Nanobody design against a Paenibacillus inhibitor I9 domain-containing protein

The starting design is a 118-residue nanobody (VHH) with no reliably predicted position on its target, an inhibitor I9 domain-containing protein from Paenibacillus. The target sequence may be just one domain of that protein.

Target: MTKDEIIEVKASVGALKVDQIEKYINTNHKDFLNPENKKVIVYIEEPLVNLAPEQLQKLSKIKNMGAIVVNSLEELKGVL

Starting nanobody: QVQLVETGGGLVQPGGSLKLSCAASGSLSLFDTIGWYRQAPGKQRELVATMTNKGGTKSEDSVKGRFTISRDNAKNTVYLQMNSLKPEDTAVYYCNARLDLIISLDYWGQGTQVTVSS

Predicted starting complex, target first:
């Protein structure tokens, strides 16, 4: 965790839990964890190819909440 | 895997009409933009019409007034109503769905042939 960012690293979209990300973004969440409103970055290690509909739903949902989704170190460096 | 399947192509005379369908294996609301592209022989793929998940539309000038994009969210299907068809509309028509992350995740159908000929 950096001063300006929260970075969640997940091996795959399957390991991603939308509620965990929501705790960083939704100020009305009972377990809200991001009072400084840091940028929320989700780094998925596994290539984002051939996603099932439910996996794509997870990505769409967290992106629309305000999380930044990256799939490589190059992309991650570009958004720090 | 998310899949897009186009149907409704075929051979039609000039001035005729066709309605293309694109069925998605997942919810269309997952995507930021859905729409139709086409590719004629020897040409690059070009935009025909797109729709955002909020209902905004965009279409190529050469098809405005003749082609209408629409969607049925309950059926996870996007449509292209093509009227007043011309020989220059002859192409393979592709359905596209796009999710914009840092890079776009694009999903394409296999295409359906539309041939406008006497």

Numbering is sequential along each chain, not by an antibody scheme. All structures and effects on binding are computed estimates, presumably reasonable but not measured. Each step makes one substitution in the template, the best design so far, and is compared with it.

Gly26Pro, in CDR1, probably leaves the binder holding the target about as tightly. The proline rests against target Pro53, a small nonpolar contact that brings no clear gain. The starting design remains the template.

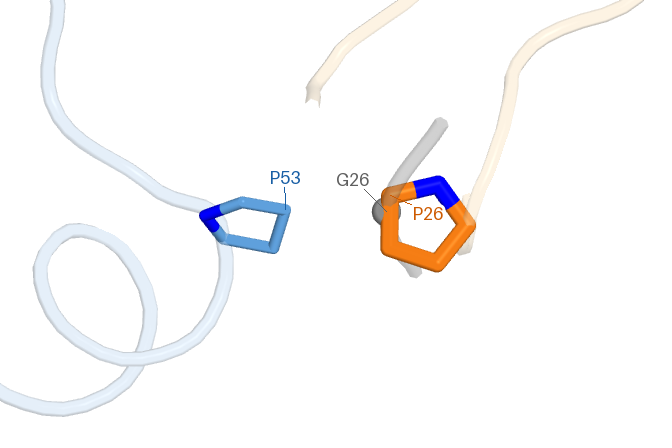
Gly26Pro beside target Pro53, with the old side chain gray, the new one orange and target residues blue. Here and below, any dashes link polar atoms that lie close in one sampled model; the text counts only contacts that most of the models share.

Ser29Ala, also in CDR1, is predicted to bind more weakly than the template and is dropped. It removes a hydroxyl, but neither version docks convincingly, so contacts cannot explain the loss.

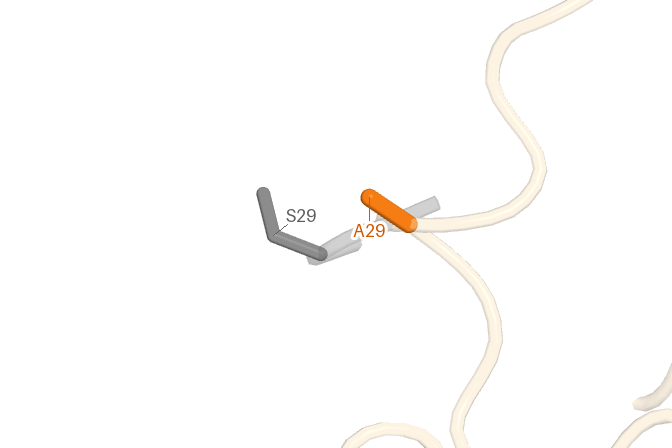
Ser29Ala, with no target residue near enough to draw.

The Gly26Arg variant shows inferior predicted binding and is set aside. A long, charged side chain replaces flexible glycine in CDR1, and the binder's placement stays uncertain, as does the cause.

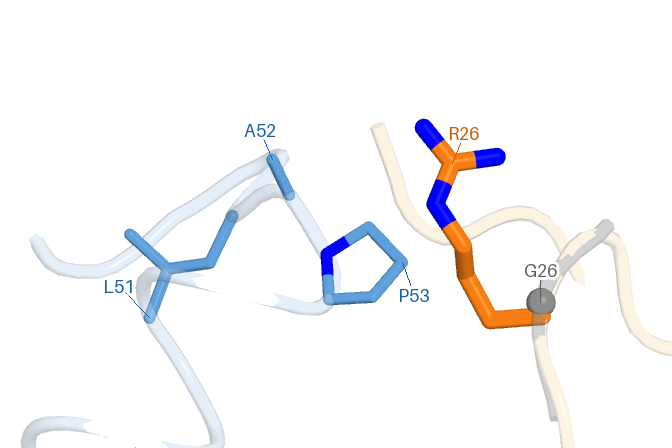
Gly26Arg near target Leu51, Ala52 and Pro53, with the old binder laid onto the new pose.

Once Ile102Val is made in CDR3, the modelled interaction is greatly strengthened. The previously unsettled binder now has a defined position, with Val102 against Val70 on a target strand and Glu75 on a helix. Valine keeps isoleucine's branched, strand-friendly shape with one carbon fewer, which may fit this spot better. The variant becomes the template.

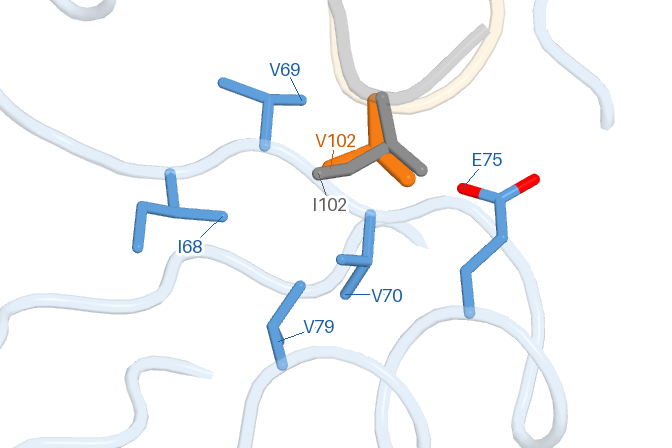
Ile102Val with target Ile68, Val69, Val70, Glu75 and Val79.

Tyr107Ile, at the end of CDR3, probably makes the binder hold less tightly. The tyrosine lies against target Leu56, whereas isoleucine finds no lasting contact, though that loss may not be the whole cause. Tyr107 stays.

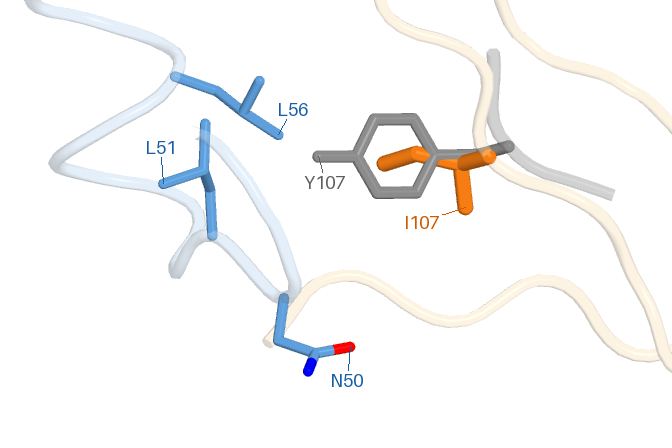
Tyr107Ile with target Asn50, Leu51 and Leu56.

Against the template, Ile103Gly in CDR3 is predicted to be stronger. Isoleucine presses on target Glu75, which glycine only grazes. Meanwhile the binder's Val102 gains a backbone-to-backbone hydrogen bond and packing with target Val69. Removing a bulky group from beside a charged residue plausibly lets the loop settle against the strand. Gly103 joins Val102 in the template.

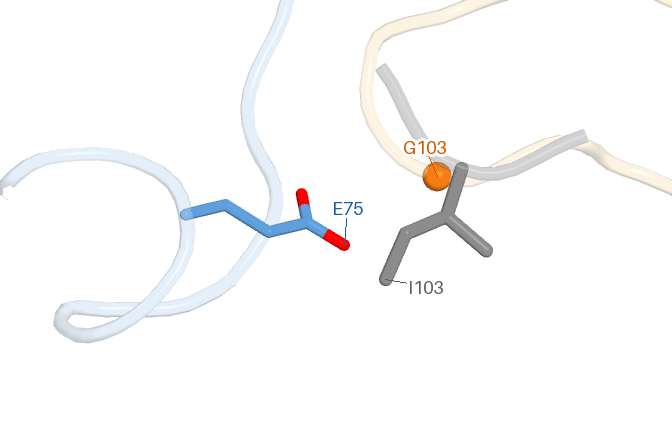
Ile103Gly beside target Glu75.

The Asp32Tyr variant is far inferior in predicted binding. In CDR1, Asp32 forms a salt bridge with target Lys63; with tyrosine, the binder has no dependable placement. A large neutral ring cannot supply that charge pairing, which likely anchors the loop. Asp32 is retained.

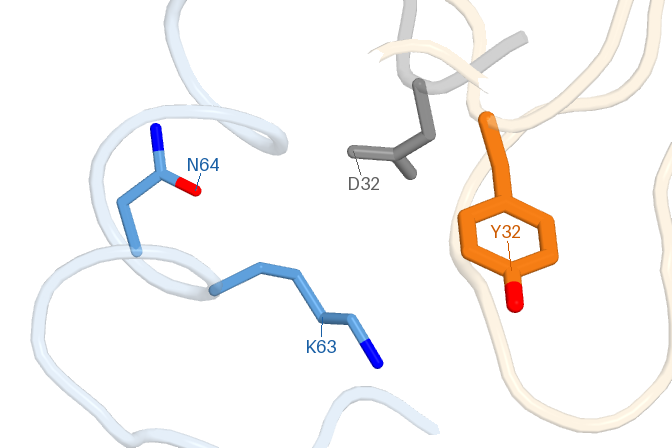
Asp32Tyr with target Lys63 and Asn64.

With Leu105Ile in CDR3, the modelled interaction is essentially preserved. Both side chains pack on target Leu48. Isoleucine also reaches target Leu56, and the binder's Tyr107 adds a hydrogen bond to the target's Leu51 backbone, without net benefit. This nonpolar patch seems to accept either isomer, and the template keeps leucine.

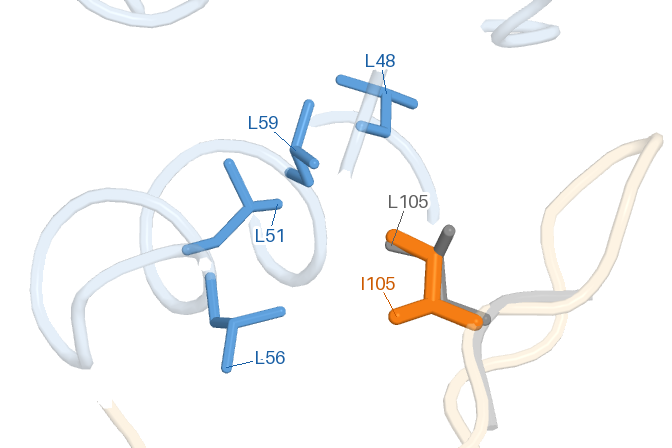
Leu105Ile among target Leu48, Leu51, Leu56 and Leu59.

Leu30Arg, in CDR1, probably loosens binding a great deal. Leucine lies on target Leu56 and Gln57 and makes a backbone hydrogen bond to Ser60, while the arginine variant fails to dock convincingly. A long, positive side chain may be a poor match for a helix face that also carries Lys63. The substitution is discarded.

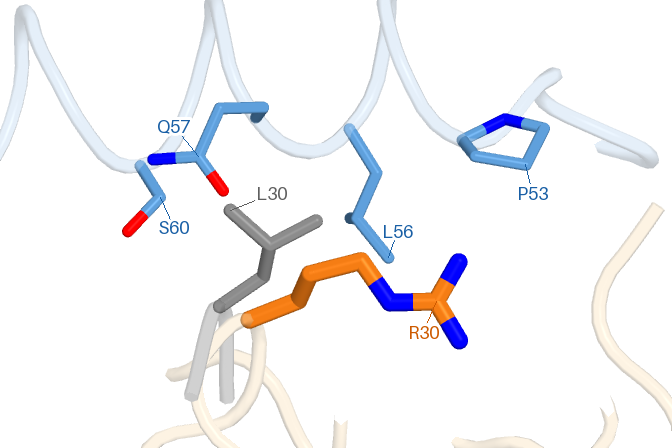
Leu30Arg with target Pro53, Leu56, Gln57 and Ser60.

Tyr107Leu and the template are roughly equivalent in predicted binding, so tyrosine stays. Position 107 again loses its hold on target Leu56, but the binder's Leu99 picks up target Leu59, perhaps compensating. The tyrosine contact itself appears dispensable.

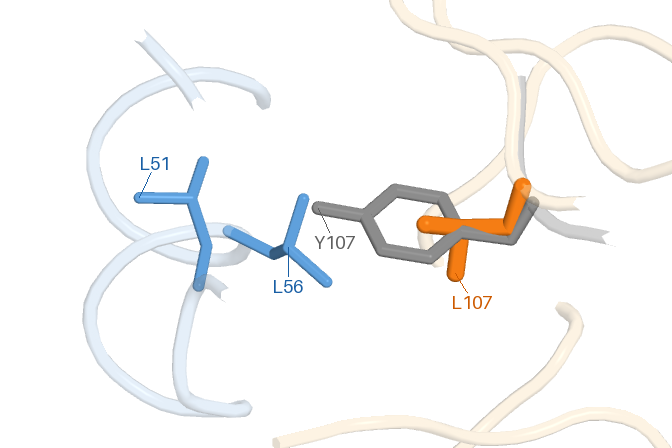
Tyr107Leu with target Leu51 and Leu56.

The Gly103Tyr variant proves far inferior in modelled binding and is rejected. Glycine just brushes target Glu75, and a ring in its place leaves the complex ill defined. Together with the earlier isoleucine, this suggests that the position has little room or needs glycine's backbone freedom.

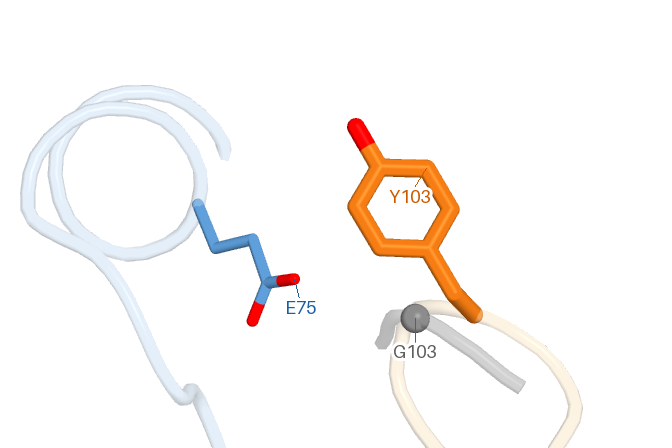
Gly103Tyr beside target Glu75.

Once Leu105Ala is made, the predicted interaction is severely undermined. Leucine packs on target Leu48, but with alanine no reliable arrangement emerges. Since isoleucine is tolerated, the likely requirement is enough nonpolar bulk to reach the target's leucines. Leu105 remains.

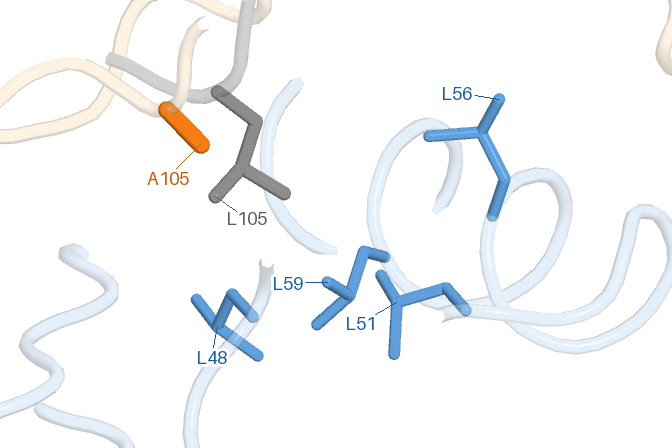
Leu105Ala among target Leu48, Leu51, Leu56 and Leu59.

Leu99Asn, in CDR3, probably leaves the binder holding much less tightly. Leu99 sits against target Ser60, and the asparagine variant has no settled position. Burying a polar amide near target Leu56 and Leu59 is presumably costly. The template is unchanged.

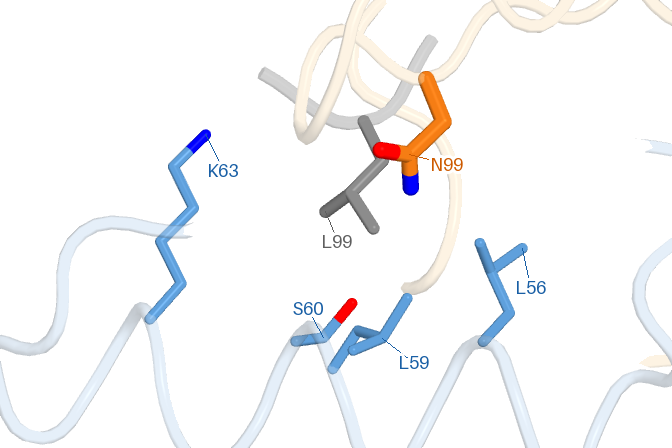
Leu99Asn with target Leu56, Leu59, Ser60 and Lys63.

Compared with the template, Tyr107Arg is computed to be much weaker. Arginine trades packing on target Leu56 for a hydrogen bond to the Leu51 backbone. The binder's Leu30 gains target Pro53, but its Val2 loses Leu56 and its Val102 loses packing on Val69. Because leucine is tolerated here, the charge and these wider shifts are likelier causes than the missing ring. Arginine is not kept.

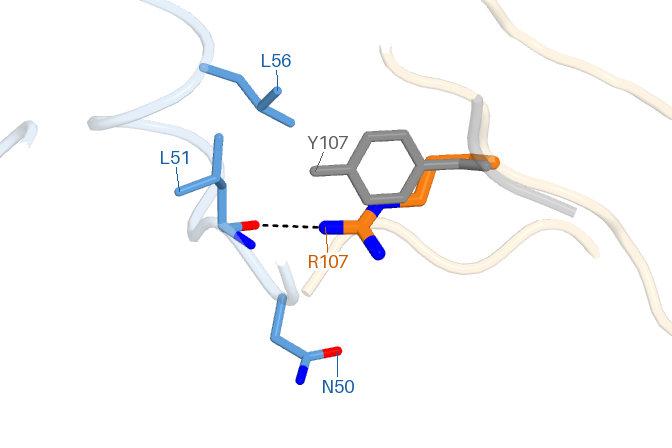
Tyr107Arg with target Asn50, Leu51 and Leu56.

The Val102Arg variant has far inferior predicted binding and is dropped. Valine packs on target Val69, Val70, Glu75 and Val79. Arginine keeps the last three and the backbone pairing with Val69, and adds a hydrogen bond to the Gly78 backbone, yet no longer packs on Val69. The binder's Val2 and Tyr107 also leave target Leu56, although Leu99 gains it. This largely nonpolar site seems to prefer a compact side chain.

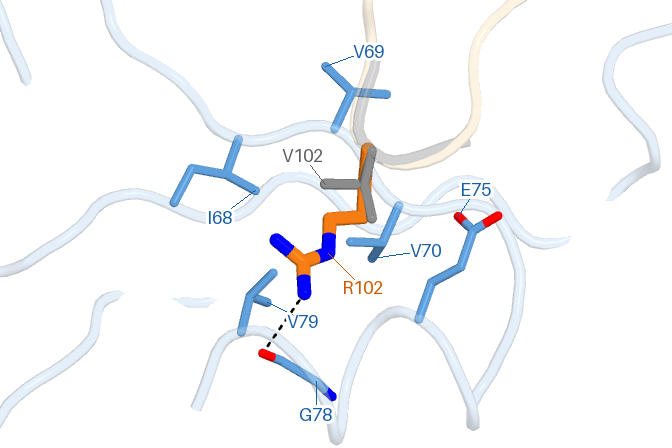
Val102Arg with target Ile68, Val69, Val70, Glu75, Gly78 and Val79.

With Leu30Asp, the modelled interaction is greatly strengthened. Aspartate keeps leucine's contacts with target Leu56 and Gln57 and the backbone hydrogen bond to Ser60, and now packs on Ser60 too. Elsewhere, the binder's Gln1 gains hydrogen bonds to the backbone of target Asn50 and Leu51, and Leu99 reaches Leu59, while Tyr107 leaves Leu56. A short, negative side chain may suit this partly polar face near Lys63, consistent with the arginine result, although Asp30 shows no salt bridge. It enters the template.

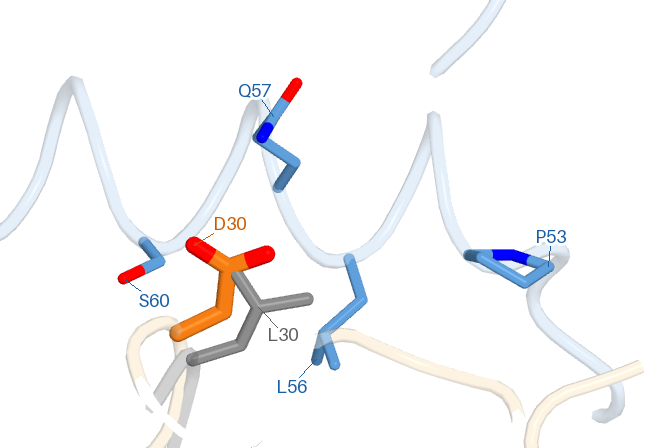
Leu30Asp with target Pro53, Leu56, Gln57 and Ser60.

Ser29Pro probably weakens binding sharply. Serine hardly meets target Ser60, whereas proline packs on Pro53 and Leu56. The binder's Asp30 gains hydrogen bonds to target Gln57 and Tyr107 regains Leu56, but Asp30 stops packing on Ser60 and Gln1 loses its bond to Leu51. The contacts give no clear explanation; as alanine also fared worse, serine may help shape CDR1. It is retained.

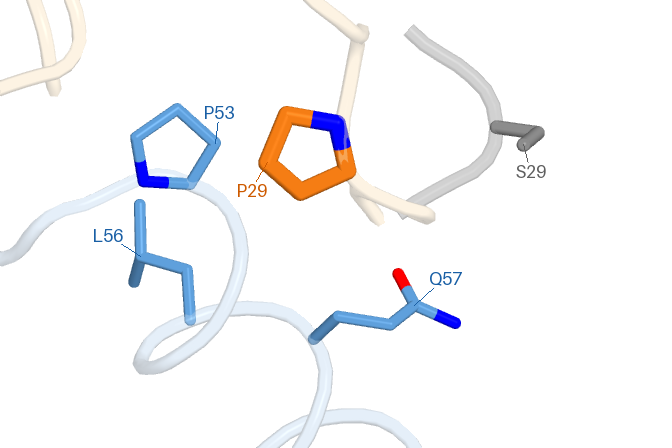
Ser29Pro near target Pro53, Leu56 and Gln57, with the old binder laid onto the new pose.

Set against the template, Leu101Gly in CDR3 is predicted to be far weaker and is not adopted. Leucine spans target Lys63 and Val69, while glycine only skims Val69. The binder's Leu99 shifts from target Ser60 to Lys63 and Leu105 gains Leu51, but Val102 loses its backbone bond to Val69 and its packing on Val70. Leu101 thus appears to brace the loop against the strand.

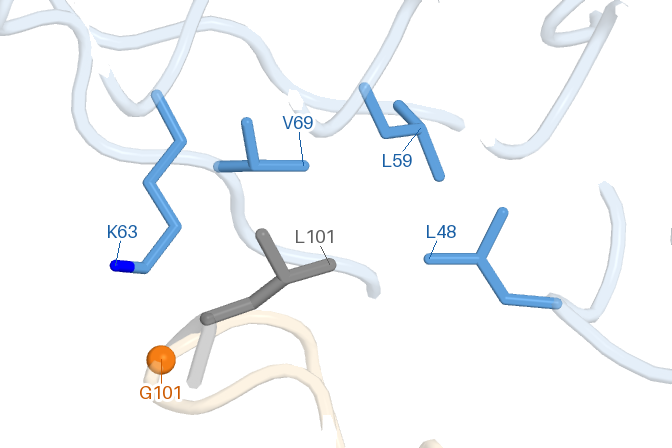
Leu101Gly with target Leu48, Leu59, Lys63 and Val69.

The best design overall is Leu30Asp/Ile102Val/Ile103Gly. It has a confidently modelled interface and is predicted to bind far better than the start.

Final nanobody: QVQLVETGGGLVQPGGSLKLSCAASGSLSDFDTIGWYRQAPGKQRELVATMTNKGGTKSEDSVKGRFTISRDNAKNTVYLQMNSLKPEDTAVYYCNARLDLVGSLDYWGQGTQVTVSS

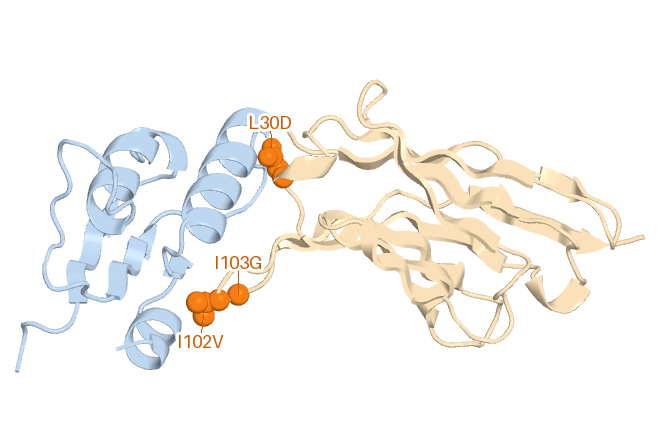
The final complex, with the target pale blue, the binder pale orange and the changed side chains as orange spheres.

For this target, the predictions favor a nonpolar CDR3 spanning the Leu56 helix and the Val69 strand. The binder's Leu99 covers the helix, Leu101 links it to the strand, and leucine or isoleucine at 105 meets target Leu48. A compact valine at 102 pairs with the strand backbone, helped by glycine at 103. In CDR1, the predictions favor serine at 29, aspartate at 30 against target Ser60, and aspartate at 32 opposite target Lys63. The binder's Phe31 touches target Leu56, and framework Gln1 and Val2 bond to the target backbone around Leu51, though these three are untested.

The changes to avoid, by the same predictions, are arginine at binder positions 26, 30, 102 or 107, isoleucine at 107, bulk at 103, tyrosine at 32, alanine or proline at 29, a polar residue at 99, and trimming 101 or 105. New contacts alone are a poor guide, since several variants gain them while losing others and are predicted to bind worse.